# Fitting a minibinder to a hemerythrin-like protein

A protein surface that mixes greasy side chains with charged ones poses a chemical problem: a partner must cover the hydrocarbon without leaving polar groups stranded away from water. The site here is such a mixture, spread over helices and loops of a hemerythrin-like domain-containing protein from Rubricoccus marinus.

The target sequence: MRGGMGEDMDTIHALLADHQAIERRVVDRSDGVETWTESDDPEVAARIREHVRQMDARLEDGRPIRRWDPLFAEIFEHADAITMEIEDTERGVRVVETSNDPYVVRLIQQHAHRAVSEFVDRGMDRAHEPTPLPEGY

The starting binder, 82 residues long: MEKKLEEFKDYYATLLVFLDEVNEEDFFEDFKEFVKENNFEDKEEEGLEIIKEYVDRFHKGGQESPKELLDFLKEKLKELFQ

Folding the sequences together gives this model.
Amino acid sequence: MRGGMGEDMDTIHALLADHQAIERRVVDRSDGVETWTESDDPEVAARIREHVRQMDARLEDGRPIRRWDPLFAEIFEHADAITMEIEDTERGVRVVETSNDPYVVRLIQQHAHRAVSEFVDRGMDRAHEPTPLPEGY
Amino acid sequence: MEKKLEEFKDYYATLLVFLDEVNEEDFFEDFKEFVKENNFEDKEEEGLEIIKEYVDRFHKGGQESPKELLDFLKEKLKELFQ
């Protein structure tokens, strides 16, 4: 009962607490985004890999996170239009997110730049703030 | 005591801003263990009512922002344990 749900919360909390140990790179694609999220701390790297897979499972299962956040609510409304490819790296994870729907591509890119990168940069303080939808969306 | 209360609050604040489903039973059991470990069993019932209100308002899509609800939780629990 607490296993999967408690593990998601533990992982999210730990990564926000250690956000300064996380390095992130985001490269826009015409059909989505390619990201690297990594750390020199092997425990943080392992948590990054675990977190990405927990979120992939939620997207596949239609179990949203952050429904109060406008961007996250919209992403999960279009979950079936998003493809996520996950590859472990030596220091963390490489993720490619794509969609055939150009409006969903804009959601993917907004999430990568205005949500995840900001969580990494600012930690818990950013977590309590909403993420705007892309301009003109 | 204050440090342990802050850690407890930070953990569940993270849950609510990231995870929309809250396993109420797990949250309540963790609070019961917190009060037992810190010898505040006499505050258990009132504390659970505060936590239940916080969870209900968050899940029902209340008018308050996540920060406002967290500040409410922090203030009410701080007053309870003074």
């Amino acid at each position: 009962m607490r296993g999967g749900m408690g593990e998601d919360m533990d992982t999210i909390h730990a990564l926000l607490a250690d956000h300064q140990a996380i390095e992130r790179r985001v490269v826009d694609r015409s059909d989505g985004v390619e990201t690297w999220t990594e750390s020199d701390d092997p425990e943080v790297a392992a948590r990054i890999r675990e977190h990405v897979r927990q979120m992939d499972a939620r997207l596949e299962d239609g179990r949203p996170i952050r429904r109060w956040d406008p961007l996250f609510a919209e992403i999960f409304e279009h979950a079936d239009a998003i493809t996520m490819e996950i590859e472990d790296t030596e220091r963390g994870v490489r993720v490619v997110e794509t969609s055939n729907d150009p409006y969903v591509v804009r959601l993917i890119q907004q999430h990568a730049h205005r949500a995840v990168s900001e969580f990494v940069d600012r930690g818990m303080d950013r977590a309590h703030e909403p993420t705007p939808l892309p301009e003109g969306y | 005591m204050e440090k342990k209360l802050e850690e407890f609050k930070d953990y569940y604040a993270t849950l609510l801003v990231f995870l929309d489903e809250v396993n109420e039973e797990d949250f309540f059991e963790d609070f019961k263990e917190f009060v037992k470990e810190n010898n505040f069993e006499d505050k258990e019932e009132e504390g659970l009512e505060i936590i239940k209100e916080y969870v209900d308002r968050f899940h029902k899509g209340g008018q308050e922002s996540p920060k406002e609800l967290l500040d409410f939780l922090k203030e009410k629990l701080k007053e309870l344990f003074q």

All structures and changes in binding described here are computed, and none is measured. Each trial makes its swaps in the current lead, the best design so far. That is initially the starting binder, which has no reliable modelled position on the target.

1. With p.Asp10Glu/p.Tyr12Phe/p.Phe18Tyr, predicted affinity decreases. These swaps in the binder's first helix lengthen an acid, remove one hydroxyl and add another. Neither version docks convincingly, so there are no contacts to explain the drop, and the starting design stays.

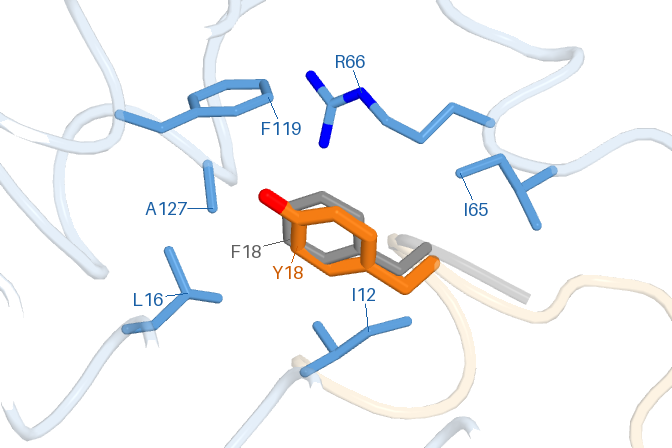
The p.Phe18Tyr swap, old side chain gray and new orange, with target residues including Ile12, Leu16 and Phe119 in blue. Throughout, dashed lines are the polar contacts of just the one model drawn; the description keeps to bonds found in a majority of the models.

2. The swaps p.Val17Thr/p.Leu19Glu/p.Pro66Ile increase predicted affinity and become the current lead. A defined complex now appears. Binder Thr17 rests against target Ala127 and His128 and makes a backbone hydrogen bond to target Trp68, whose ring also meets binder Ile66. In a binder loop, Glu19 lies against target Met9 and forms a salt bridge with target Arg58, which leucine could not do. Any of the three swaps could be responsible for the gain.

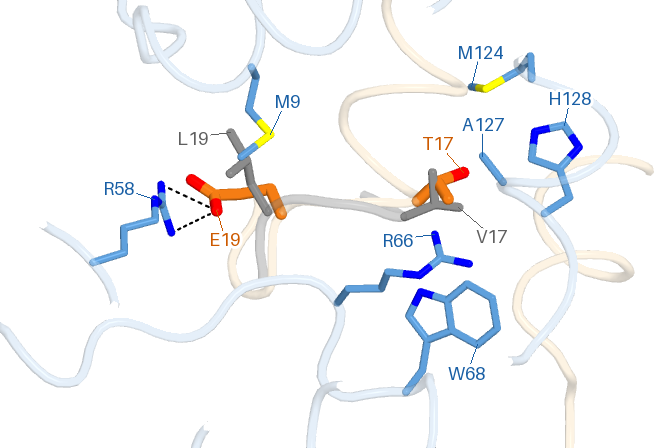
The p.Val17Thr/p.Leu19Glu swaps with target Met9, Arg58, Trp68, Ala127 and His128.

3. Next comes p.Leu15Val, and predicted affinity increases, so valine is kept. Both side chains touch target Met5 and Met9 from the first helix. Nearby, binder Asp20 gains target Pro64 but loses Ile65 and a hydrogen bond to the Arg66 backbone. The shorter side chain may let this region settle differently, though the contacts offer no clear reason for the gain.

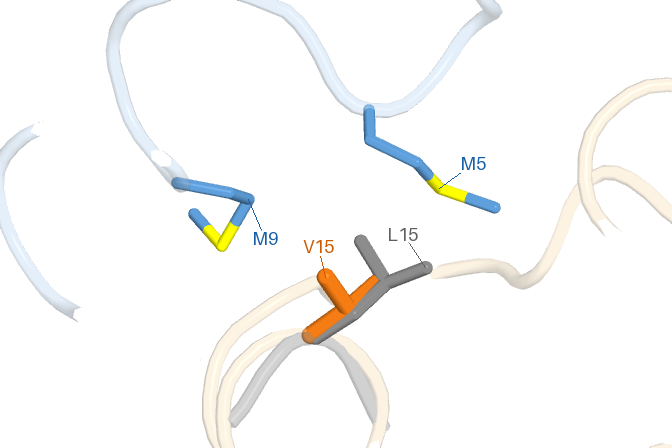
The p.Leu15Val swap beside target Met5 and Met9.

4. In the third helix, p.Glu44Lys/p.Glu46Lys/p.Phe58Arg increases predicted affinity, and all three carry forward. Positions 44 and 46 make no lasting contact before or after. The binder's new Arg58 only grazes target Trp68, while its Asp20 regains target Ile65. The binder becomes considerably more positive, which might matter, but direct contacts explain little.

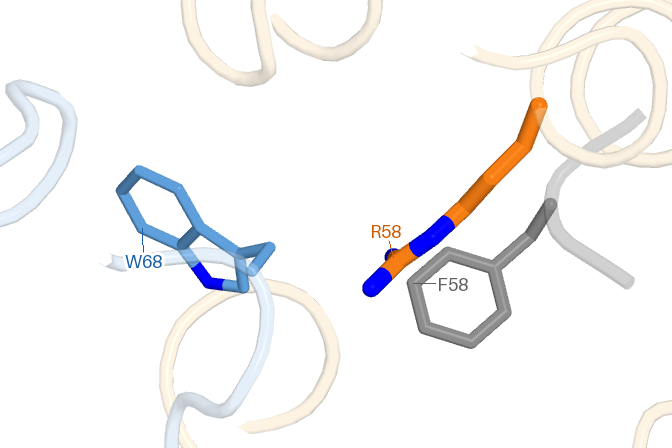
The binder's p.Phe58Arg swap near target Trp68.

5. After p.Phe18Val, predicted affinity decreases sharply, and the lead is unchanged. Binder Phe18, at the end of the first helix, nestles among target Met9, Ile12, Leu16, Arg66, Phe119 and Ala127, and shares a backbone hydrogen bond with Arg66. Valine keeps that bond and picks up Ile65, but no longer reaches Leu16, Phe119 or Ala127. It appears too small to fill this largely hydrophobic pocket.

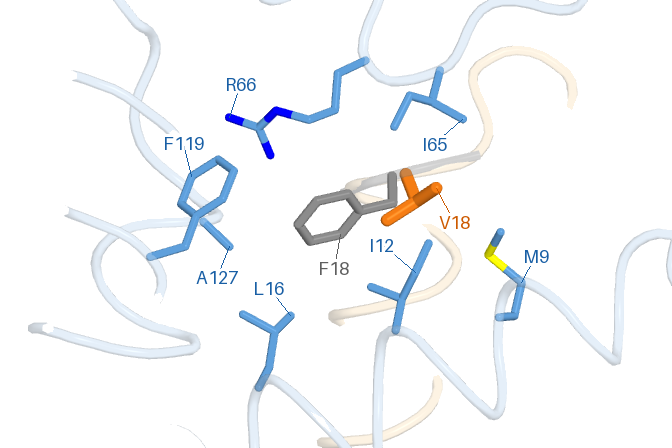
The p.Phe18Val swap among target Met9, Ile12, Leu16, Phe119 and Ala127.

6. Combining p.Phe8Tyr/p.Tyr11Gln/p.Lys74Glu decreases predicted affinity, so the set is dropped. Binder Tyr11 lies against target Met1, Asp10 and His13 and hydrogen-bonds to Asp10, whereas glutamine meets only Met5. Position 8 stays off the interface, and position 74 loses a faint touch on target His128. Losing the tyrosine is a plausible cause, though this trial does not isolate it.

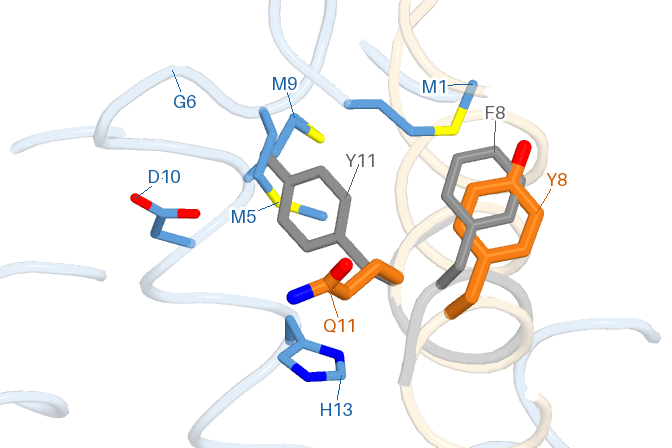
The p.Tyr11Gln/p.Phe8Tyr swaps with target Met1, Met5, Asp10 and His13.

7. For p.Lys9Phe/p.Glu37Lys, predicted affinity increases, making this the current lead. Neither position, in the first and second helices respectively, holds a steady contact before or after. Binder Tyr11 does add target Met9, so any benefit is probably indirect.

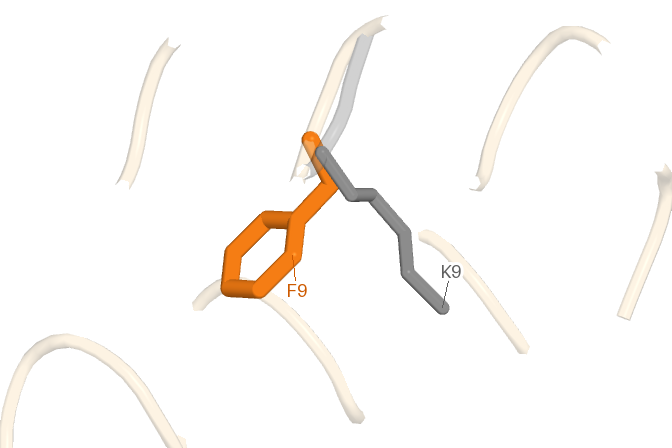
The p.Lys9Phe swap, with no target residue close enough to draw.

8. The pair p.Glu7Lys/p.Gly62Gln leaves predicted affinity essentially unchanged and is not adopted. Both positions, one helical and one in a loop, remain off the interface. Binder Tyr11 gains target Met5, while binder Asp20 loses target Pro64.

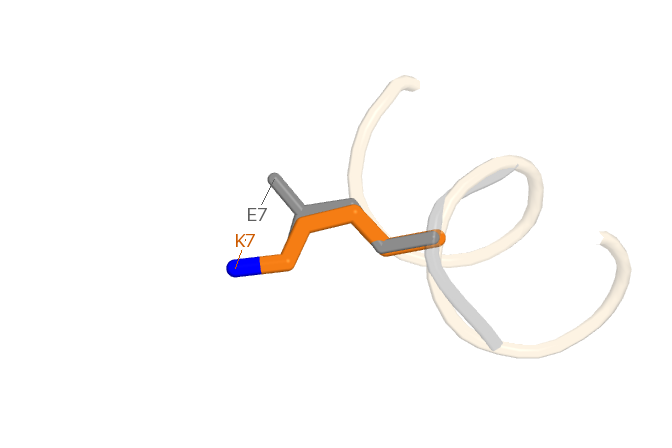
The p.Glu7Lys swap, with no target residue within drawing range.

9. With p.Val15Thr/p.Phe18Tyr comes a large decrease in predicted affinity, and the lead stands. Binder Thr15 still touches target Met9. Tyr18 keeps most pocket contacts but exchanges target Phe119 for Ile65, and binder residues 11, 17 and 20 each lose a contact. Both swaps bring a hydroxyl to a greasy surface, where shedding water may be costly, and either could be to blame.

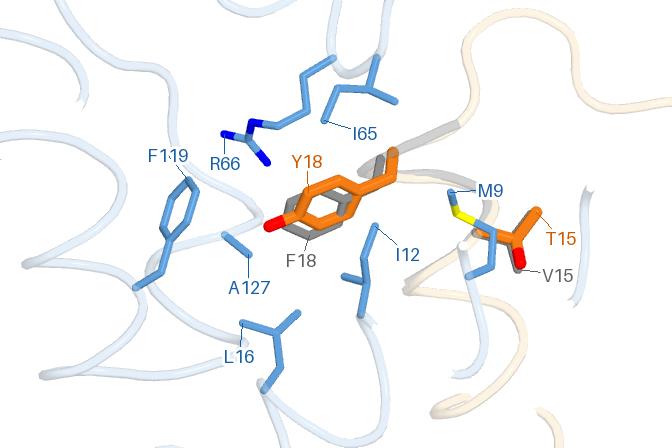
The p.Phe18Tyr/p.Val15Thr swaps with target Met9, Leu16, Ile65 and Phe119.

10. Under p.Ala13Lys/p.Phe18Gln/p.Leu70Gln, predicted affinity decreases steeply, and the variant is discarded. It no longer has a dependable placement on the target. In the lead, binder Ala13 brushes target Met124 and His128, Phe18 fills the pocket, and Leu70 leans on His128 from the fourth helix. Three nonpolar side chains turn polar at once, so their effects cannot be separated.

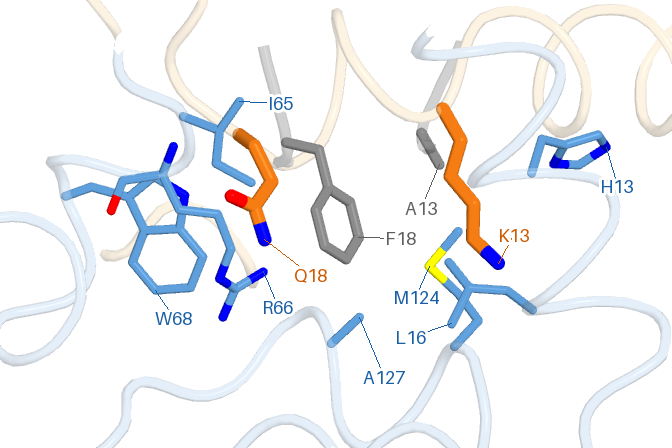
The p.Phe18Gln/p.Ala13Lys swaps, laid onto the earlier design's pose, near target His13, Leu16 and Met124.

11. The set p.Ala13Leu/p.Thr14Lys/p.Phe18Ile also greatly decreases predicted affinity and is left behind. Again no trustworthy complex emerges. In the lead, binder Thr14 sits against target Ile12 and His13 and hydrogen-bonds to His13. A long, charged lysine may fit poorly there, but the bulkier residue 13 and the missing ring at 18 are also suspects.

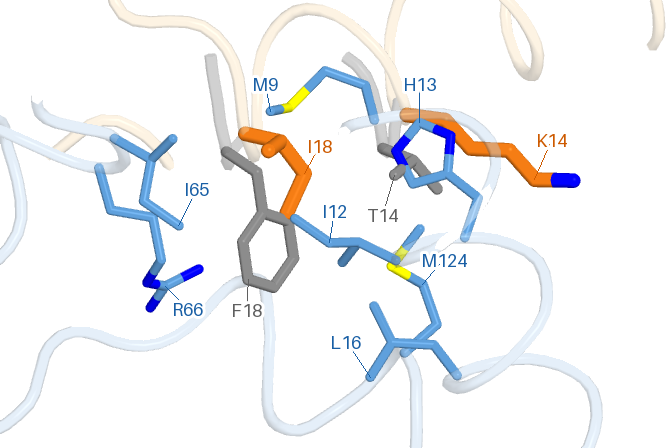
The p.Phe18Ile/p.Thr14Lys swaps with target Met9, Ile12, His13 and Leu16.

12. Introducing p.Glu24Phe/p.Val55Glu increases predicted affinity, and both swaps join the current lead. These positions in the second and third helices have no persistent target contact in either form, and binder Tyr11 loses target Met9. The contacts do not account for the improvement.

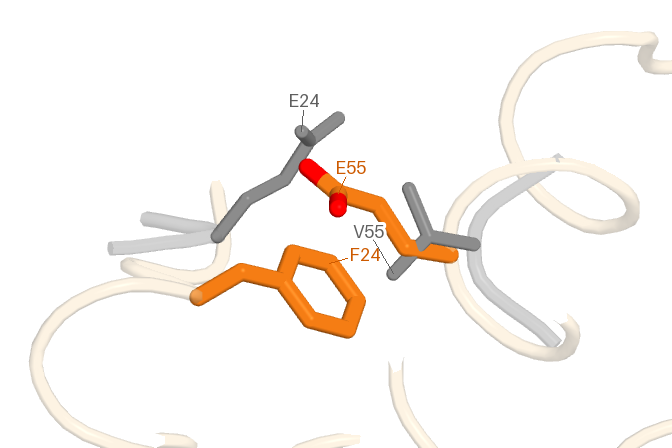
The p.Glu24Phe/p.Val55Glu swaps, with no target residue near enough to show.

13. With p.Phe18Gln/p.Asp26Glu/p.Lys67Gly, predicted affinity decreases by a wide margin, so the lead holds. Binder Gln18 keeps the backbone bond to target Arg66 but loses Leu16, Phe119 and Ala127, as valine did. Binder Glu26 and several other residues gain target Met5, while Gly67 still just skims target His128. Binder Asp20 loses target Ile65 and its bond to the Arg67 backbone. An underfilled pocket is a likely contributor, and glycine may also loosen the fourth helix.

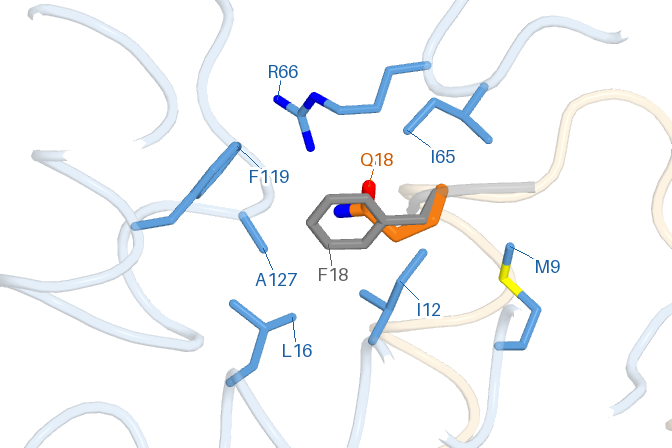
The p.Phe18Gln swap among target Ile12, Leu16, Arg66, Phe119 and Ala127.

14. Trying p.Thr14Ser/p.Asp20Trp brings a major decrease in predicted affinity, and neither is kept. Binder Ser14 preserves the hydrogen bond to target His13 but, lacking threonine's methyl, loses Ile12. Binder Asp20 had lain along target Pro64, Ile65 and Arg67, binding both the backbone and the charge of Arg67. Tryptophan merely rests against that arginine and cannot form a salt bridge. Both losses may count.

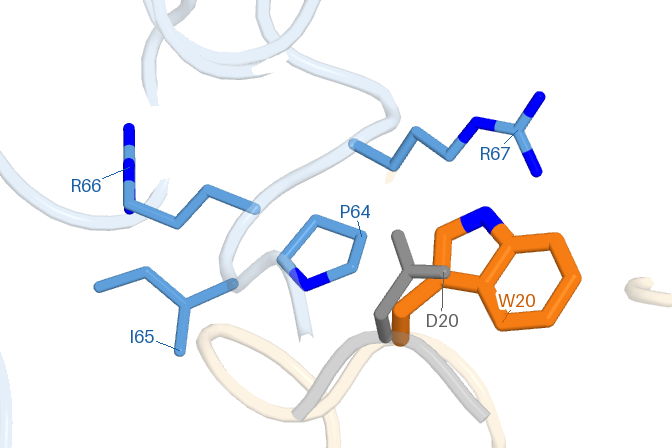
The p.Asp20Trp swap beside target Pro64, Ile65, Arg66 and Arg67.

15. On its own, p.Tyr11Ser decreases predicted affinity substantially, so tyrosine stays. Serine gives up the hydrogen bond to target Asp10 and the packing on Asp10 and His13, scarcely reaching Met5. The binder shifts, gaining a few contacts elsewhere while its Asp20 loses target Ile65 and the packing and backbone bond with Arg67. A hydroxyl alone seems insufficient without the ring that positions it.

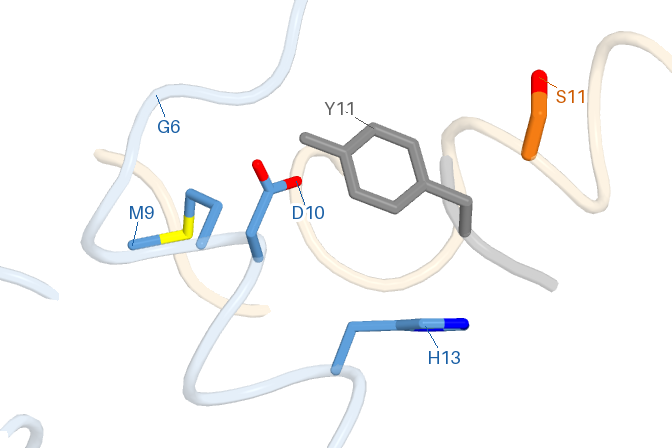
The p.Tyr11Ser swap with target Gly6, Met9, Asp10 and His13.

16. The single swap p.Thr14His produces a large decrease in predicted affinity and is not retained. Binder His14 still hydrogen-bonds to target His13 and adds Met124, but loses Ile12, while binder Tyr11 stops packing on target Asp10. Serine also lost Ile12, suggesting that threonine's compact, branched shape matters alongside its hydrogen bond.

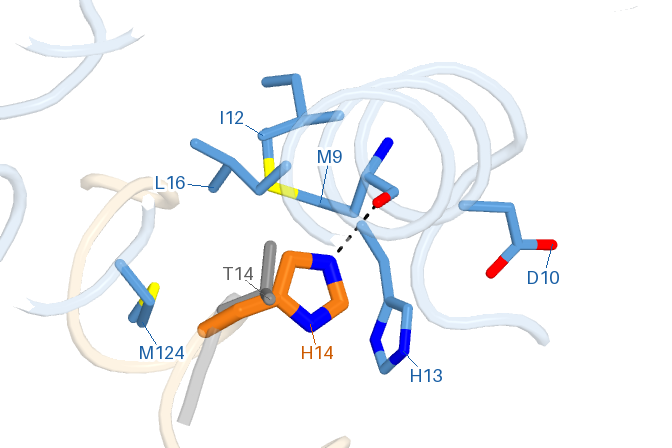
The p.Thr14His swap with target Asp10, Ile12, His13 and Met124.

The best design overall comes from trial 12 and accumulates the swaps of trials 2, 3, 4, 7 and 12. Its modelled interface is confident, and its predicted affinity is far above the starting binder's.

The final sequence: MEKKLEEFFDYYATVLTFEDEVNFEDFFEDFKEFVKKNNFEDKKEKGLEIIKEYEDRRHKGGQESIKELLDFLKEKLKELFQ

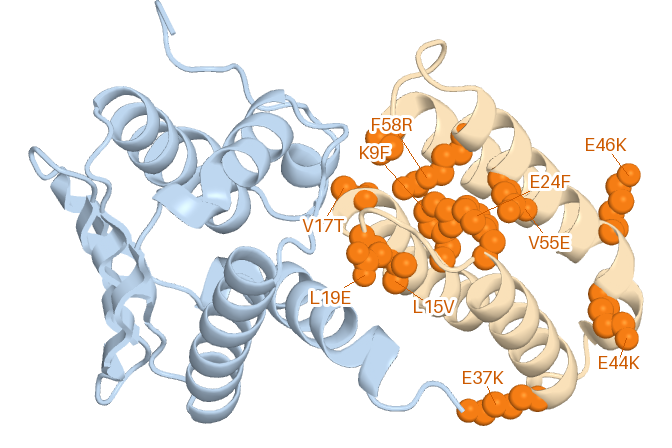
The whole final complex, target pale blue and binder pale orange, with side chains that differ from the start as orange spheres.

For this target, the predictions favor an interface carried by the binder's first helix and the loop after it. Phenylalanine at 18 fills the pocket around target Ile12, Leu16 and Phe119. Tyrosine at 11 supplies a ring and a hydroxyl for target His13 and Asp10, threonine at 14 both bonds to His13 and packs on Ile12, and valine is preferred to leucine at 15, against target Met9.

Around this core, binder Glu19, Asp20 and Asp30 pair with target Arg58, Arg67 and Arg2, respectively. Binder Thr17 lies against target Met124, Ala127 and His128, while nonpolar Ile66 and Leu70 cover target Trp68 and His128. None of these residues is tested alone, so their individual worth is less certain.

The predictions argue against shrinking residue 11, replacing Thr14 with a bulkier side chain, or making residue 18 smaller or more polar. More tentatively, they discourage removing the acid at 20. Keeping a hydrogen bond does not appear to be enough when the packing around it is lost.